We began with a minibinder of 72 residues, set against a 2'-5' RNA ligase family protein from Echinicola.

Here is the target: MNYLLVLNTGKRVESRIQKAKYLLGEQIGPFPSLNSKAHMTLMAISTSASYAEKIFDDLSKQLMNFPSYAVNFSGIAVWEHQKVIYACPSQEETLGLGSQVAMIVSKYPGVKVFHSLRKGNGTAHTTIARGLTPWQFEVAKNWLLPIPFEDSFKVKEIVVLKKVNPQDPWEKFKILKLKDH

And the starting design: SLANMTLEELKAEKNYTLRDLFKAVFGGGPYSQYDADKMTDEEIREVKDMYIDFYGPEDYIAQAFQIALDAN

The predicted pose of the binder on its target:
Amino acid sequence: MNYLLVLNTGKRVESRIQKAKYLLGEQIGPFPSLNSKAHMTLMAISTSASYAEKIFDDLSKQLMNFPSYAVNFSGIAVWEHQKVIYACPSQEETLGLGSQVAMIVSKYPGVKVFHSLRKGNGTAHTTIARGLTPWQFEVAKNWLLPIPFEDSFKVKEIVVLKKVNPQDPWEKFKILKLKDH
Amino acid sequence: SLANMTLEELKAEKNYTLRDLFKAVFGGGPYSQYDADKMTDEEIREVKDMYIDFYGPEDYIAQAFQIALDAN
């Protein structure tokens, strides 16, 4: 079973990102992130359903003590080799939350970790475009990078998404509430 | 570099491995924790399989990995 632990960006930020994606799609055609919700990924794991239940119950209990916080976006950046174009969020509290999540998950055997955002590992980001061909990336980069993108949202929860098969859509599985949700 | 090749160019190129492509794609950004020079071939295949499982087979990088797998 595949699980994503994500932070959704709230309606205003999502609407602005979705508009940018839609307009970009008119220029370069469809791309994999076109229809996904705007989010920040904290962790991507593969594990059994029984381990997942234990992990998410433990996370639910411990994360109720982690304060809700604001994320502030400032501009757009790229990862050239990965062909990812993303909005740049503030890092500190999201890396702290990711470190807490990683510490708890690390106590469980039989978990394969694909991605783990935490202090000293990775950069928080909100993907606008990914999975691009070289041509799509050059067009998208030139189109998106000039956007100043200044906005904010409040992180109040982690959403756990679940997928059984690679071709299946990600489905909402669980909500992990932070303090002051 | 391999990261800048089209799928057609990758199919035509004879002189690279799955490890070479993995290093070009995963050598920074959101996947900077994956250092191909410190990983076994099996570990590289496992992370590549997880990428495909998470992003789907239609993802451009997922397709690039499949081409490299077929060549090796």

Every structure and outcome you'll meet was computed, and none was measured.

The binder's third helix gathered V47, M50, Y51, F54 and Y55 around the target's F114. The target's R130 met the binder's Y51, Y55 and D59. A binder loop lay against target residues W79 and Q82, while Y60, on the binder's fourth helix, rested along the target from G131 to P134. We'll compare each candidate with the best design up to that point, which I'll call the reference.

## Candidate 1: V25A+Y60L

Incorporating V25A+Y60L was predicted to reduce affinity sharply. V25, in the binder's second helix, had made a backbone hydrogen bond to target Q82, and Y60 had covered target G131 through P134. With both changed, the binder had no reliable placement. I'd suspect the lost aromatic ring, since alanine keeps its backbone, but we can't separate the two substitutions.

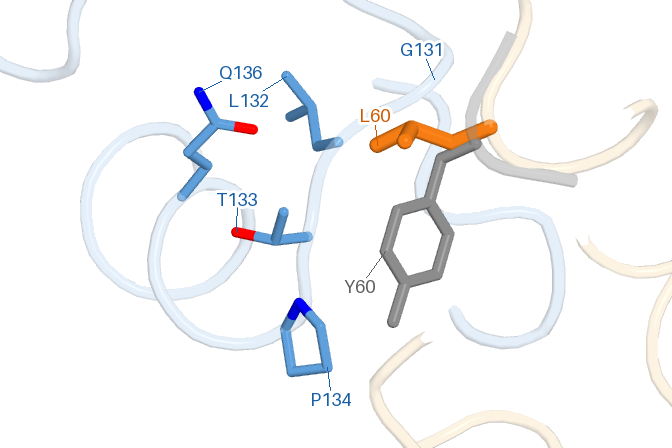
Y60L beside target G131 through P134 and Q136, with the old side chain gray, the new one orange and target residues blue. In every panel, a dashed line is a polar contact in that particular model; the text follows the consensus of the predictions, so the two can differ.

## Candidate 2: F54V

The F54V variant was one to drop, with weaker predicted binding. The phenylalanine had touched target N2, L4, A44, I45, F114 and W170. Valine kept only the packing against F114, and its backbone hydrogen bond moved from target K163 to W170. Binder Q33 picked up target N121, but valine was probably too small for this largely hydrophobic site.

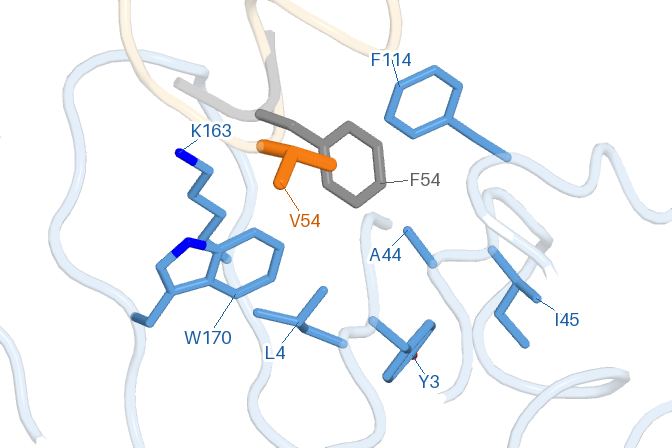
F54V among target residues including L4, A44, I45, F114 and W170.

## Candidate 3: E46Y

In the modelled complex, E46Y bound less favorably than the reference. This third-helix glutamate had no lasting partner on the target, whereas tyrosine leaned against target K112. That added contact doesn't explain the decline, though a negative charge may have suited the nearby lysine better.

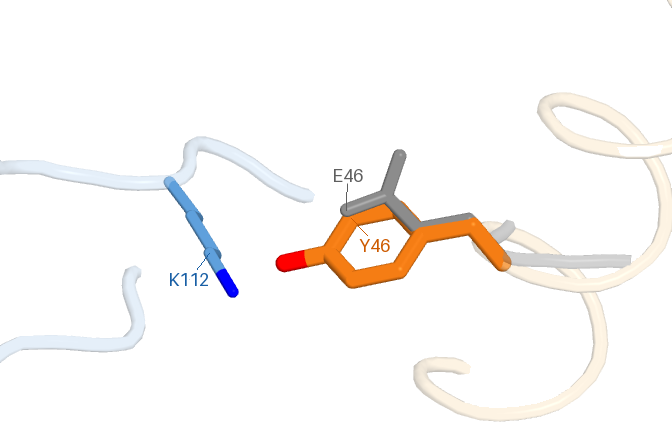
E46Y next to the target's K112.

## Candidate 4: Y55D

Carrying Y55D, the computed complex appeared far less stable than the reference. Tyrosine had reached from the third helix to both F114 and R130 of the target; with aspartate, no dependable arrangement emerged. You might expect an acid to suit arginine, but this short side chain presumably couldn't replace a ring lying against both neighbors.

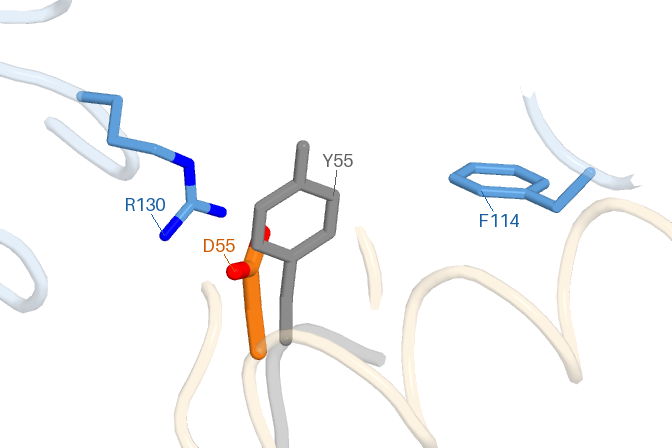
Y55D laid onto the earlier design's pose, with target F114 and R130.

## Candidate 5: Y31F

Y31F probably improved binding, going by the prediction, and it became our reference. This binder loop residue kept its contact with target F114 and added target Q82, while binder Q33 gained a hydrogen bond to the F114 backbone. Removing the hydroxyl may have let the ring settle more snugly.

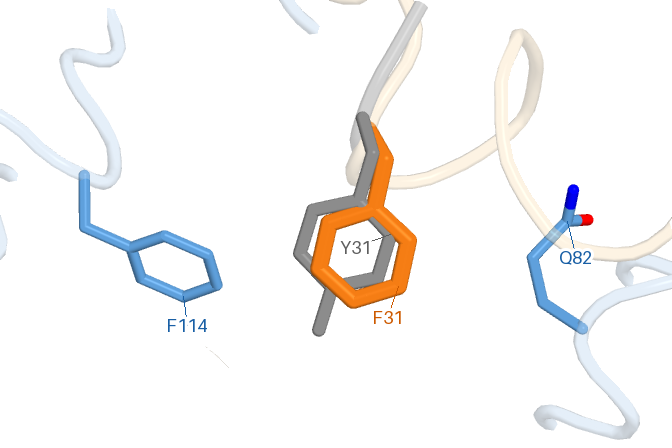
Y31F with the target's Q82 and F114.

## Candidate 6: A3E+Y60L

Relative to the reference, A3E+Y60L was expected to bind far worse. A3, near the binder's amino terminus, had made a backbone hydrogen bond to target K83, and Y60 had still lain along target G131 through P134. Afterward, the binder's position was uncertain. Both pairs containing Y60L had now fared badly, which casts suspicion on leucine without isolating it.

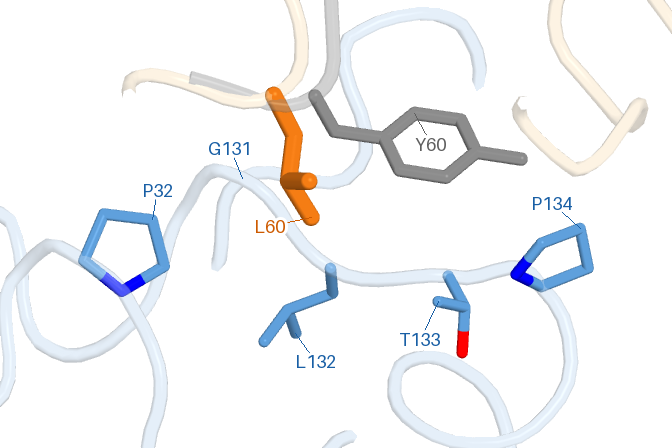
Y60L with target P32 and G131 through P134.

## Candidate 7: E13S

Incorporating E13S left predicted affinity about the same, so the reference stood. Neither glutamate nor serine at this binder loop position held a consistent contact with the target, which likely explains the indifference.

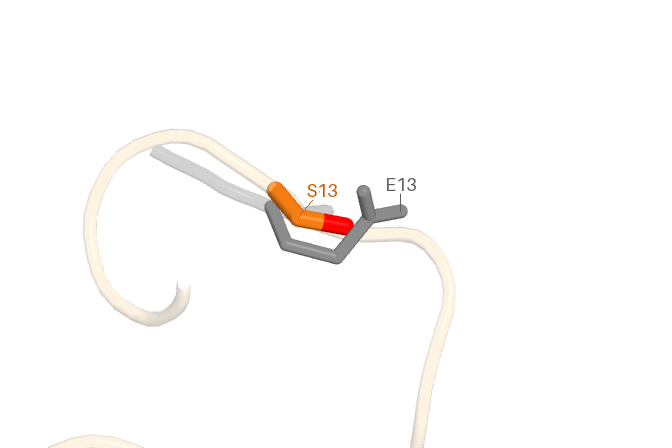
E13S, with no target residue close enough to draw.

## Candidate 8: G28L

The G28L variant was set aside, as it was predicted to bind worse. The loop's backbone hydrogen bond to target Q82 survived, but binder F31 lost its contact with that glutamine. Glycine allows turns that other residues find awkward, so leucine may have distorted the loop.

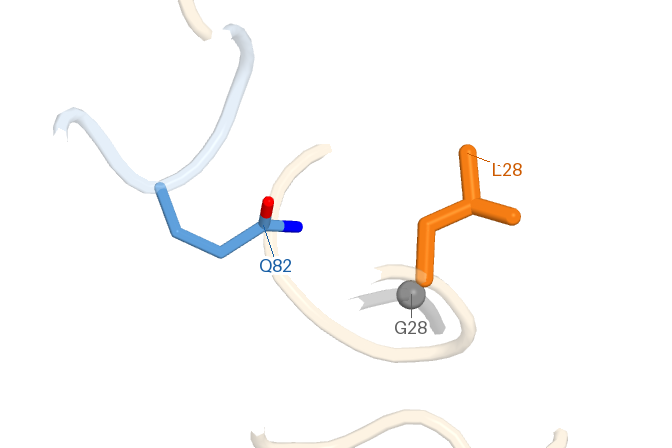
G28L beside the target's Q82.

## Candidate 9: D59M

Modelled with the target, D59M bound much less favorably than the reference. The aspartate, just before the binder's fourth helix, had formed a salt bridge with target R130. Methionine has no charge to offer, and the binder no longer found a convincing position. That suggests R130 needed an acidic partner.

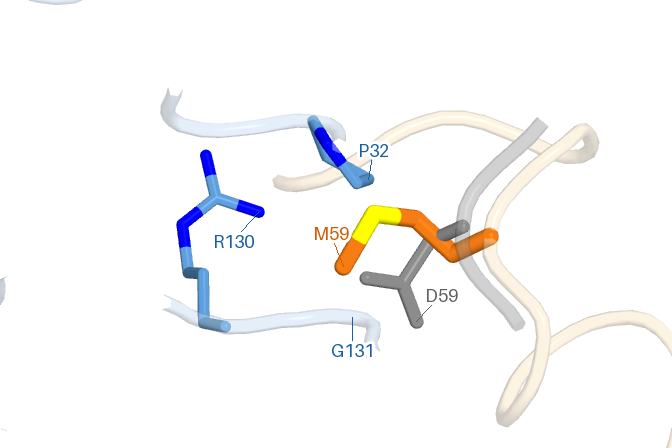
D59M near target P32, R130 and G131.

## Candidate 10: M5R+V25F

With M5R+V25F, the predicted complex appeared more stable than the reference, and both substitutions were carried forward alongside Y31F. The contacts don't tell us why. At binder position 5, arginine only grazed target P134, as methionine had. At position 25, phenylalanine kept valine's backbone hydrogen bond to target Q82. We can't credit either substitution alone.

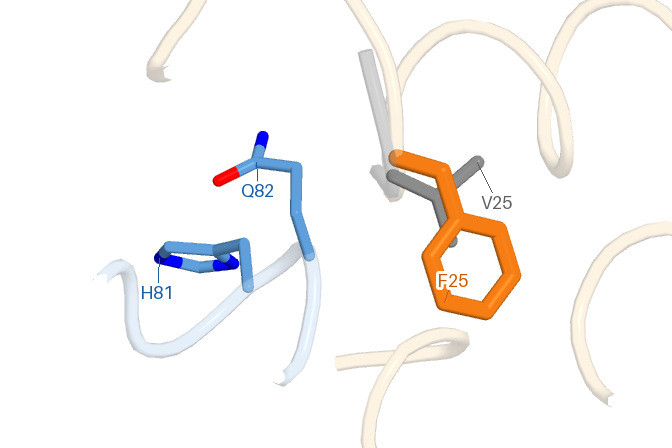
V25F alongside the target's H81 and Q82.

## Candidate 11: P30E

P30E was predicted to improve binding, and it joined the reference. Proline had rested against target W79 and Q82, with a backbone hydrogen bond to target H115. Glutamate kept that packing, moved the backbone bond to Q82, and formed a salt bridge with target R130.

Now notice what happened around it. Binder Y51 gained a hydrogen bond to R130, binder Y60 bonded backbone to backbone with target G131, and binder I61 met Q82. Meanwhile, the binder's Q33 lost its hydrogen bond to target F114, its Y34 stopped packing there, and its D59 gave up the salt bridge. So the arginine had changed acidic partners, and the benefit may have come from that whole rearrangement.

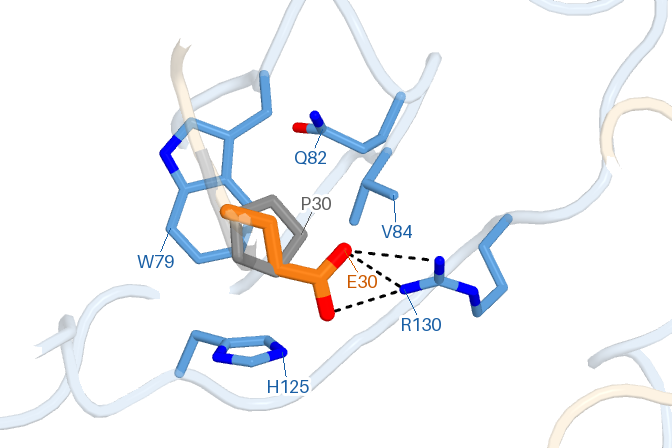
P30E among target W79, Q82, V84, H125 and R130.

## Candidate 12: F25L

Compared with the reference, F25L was expected to bind worse. Its backbone hydrogen bond to target Q82 remained. Elsewhere, though, binder F54 lost its backbone bond to target K163, and binder P57 left target P166 and Q167. Perhaps phenylalanine supported the binder's overall seating better than leucine did.

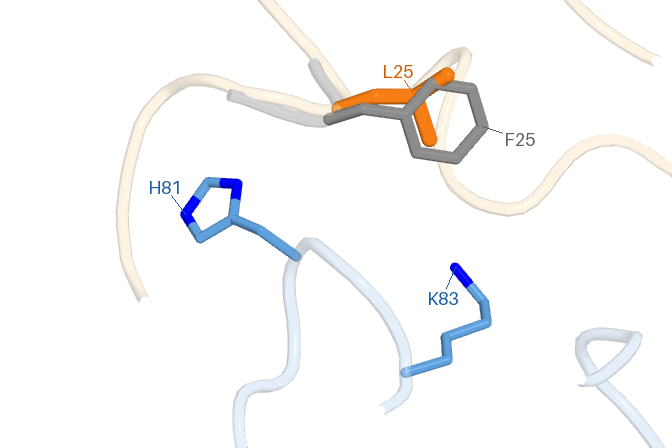
F25L near the target's H81 and K83.

## Candidate 13: Y60K

Introducing Y60K cut predicted affinity steeply. Tyrosine had lain against target L132, T133 and P134, its backbone bonded to that of G131. With lysine, the binder couldn't be placed with confidence. This time position 60 changed alone, and a flexible, charged chain seemed a poor substitute for a flat ring.

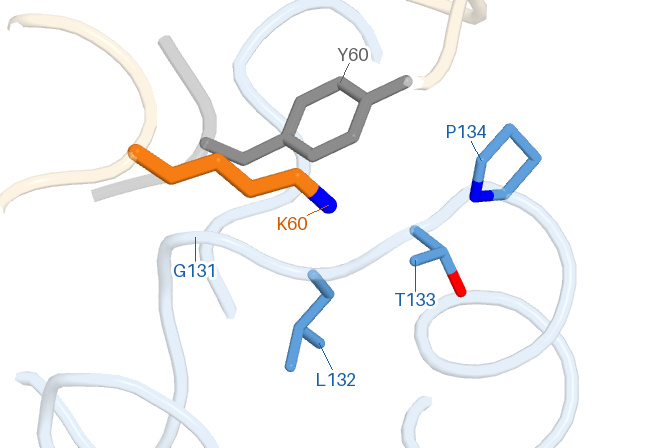
Y60K beside target G131, L132, T133 and P134.

## Candidate 14: Y60W

The Y60W variant wasn't kept, because its computed binding was weaker. Tryptophan still covered target G131 through P134, but without tyrosine's backbone bond to G131. Binder E30 gained contact with target H125, while hydrogen bonds from binder N4 to target K83 and binder Y51 to target R130 disappeared. The larger ring apparently preserved local packing while disturbing the wider fit.

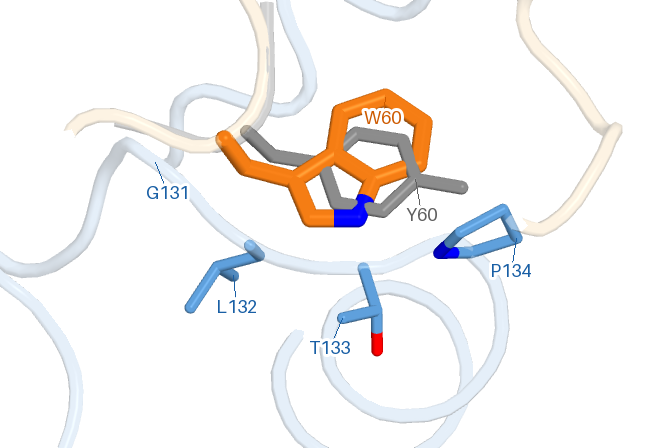
Y60W along the target segment from G131 to P134.

## Candidate 15: F25V+E30L

In the modelled complex, F25V+E30L bound less favorably than the reference. Both positions kept their backbone bonds to target Q82, and leucine still touched target W79 and Q82. But the salt bridge with target R130 passed from binder position 30 back to D59. Binder Y34 regained its packing on target F114, while the binder's Y51 and Y60 lost their hydrogen bonds to target R130 and G131. That partial reversal of the P30E rearrangement points toward the missing charge, although F25V may also have contributed.

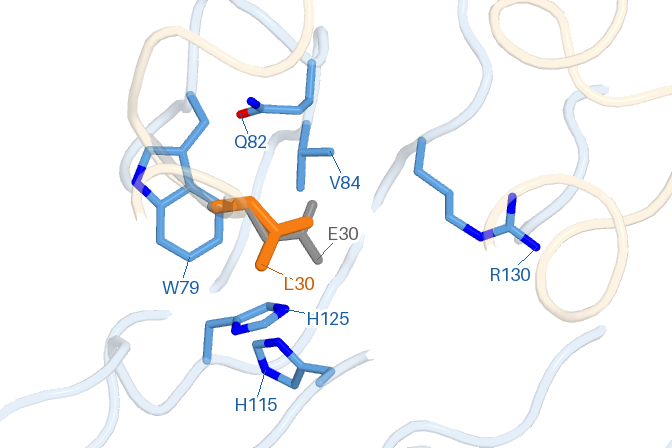
E30L among target W79, Q82, V84, H115, H125 and R130.

## What this target wanted

Our best design carried M5R+V25F+P30E+Y31F. It was predicted to bind far better than the starting design, with a confidently modelled interface.

Here is its sequence: SLANRTLEELKAEKNYTLRDLFKAFFGGGEFSQYDADKMTDEEIREVKDMYIDFYGPEDYIAQAFQIALDAN

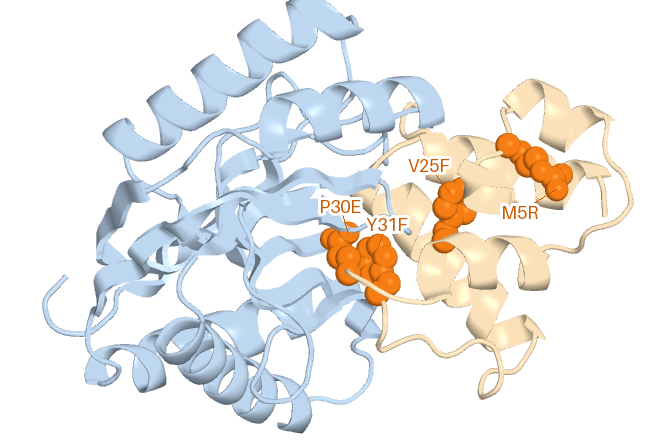
The whole final complex, with the target pale blue, the binder pale orange and the side chains changed from the start as orange spheres.

So what should you take away? The predictions favored aromatic rings at the main packing sites: binder F54 in the patch around target L4, I45 and W170, binder Y55 against target F114 and R130, and binder Y60 along target G131 through P134. At that last site, tyrosine beat tryptophan and far outdid lysine. They also favored an acid for target R130, supplied first by binder D59 and, in the best design, by E30.

Near target Q82, the predictions preferred a binder with phenylalanine over tyrosine at 31, glycine over leucine at 28, and phenylalanine over leucine at 25. They argued against shrinking the main rings, replacing them with charges, or leaving R130 without an acidic partner. And as E46Y showed, an extra contact was no guarantee of better predicted binding.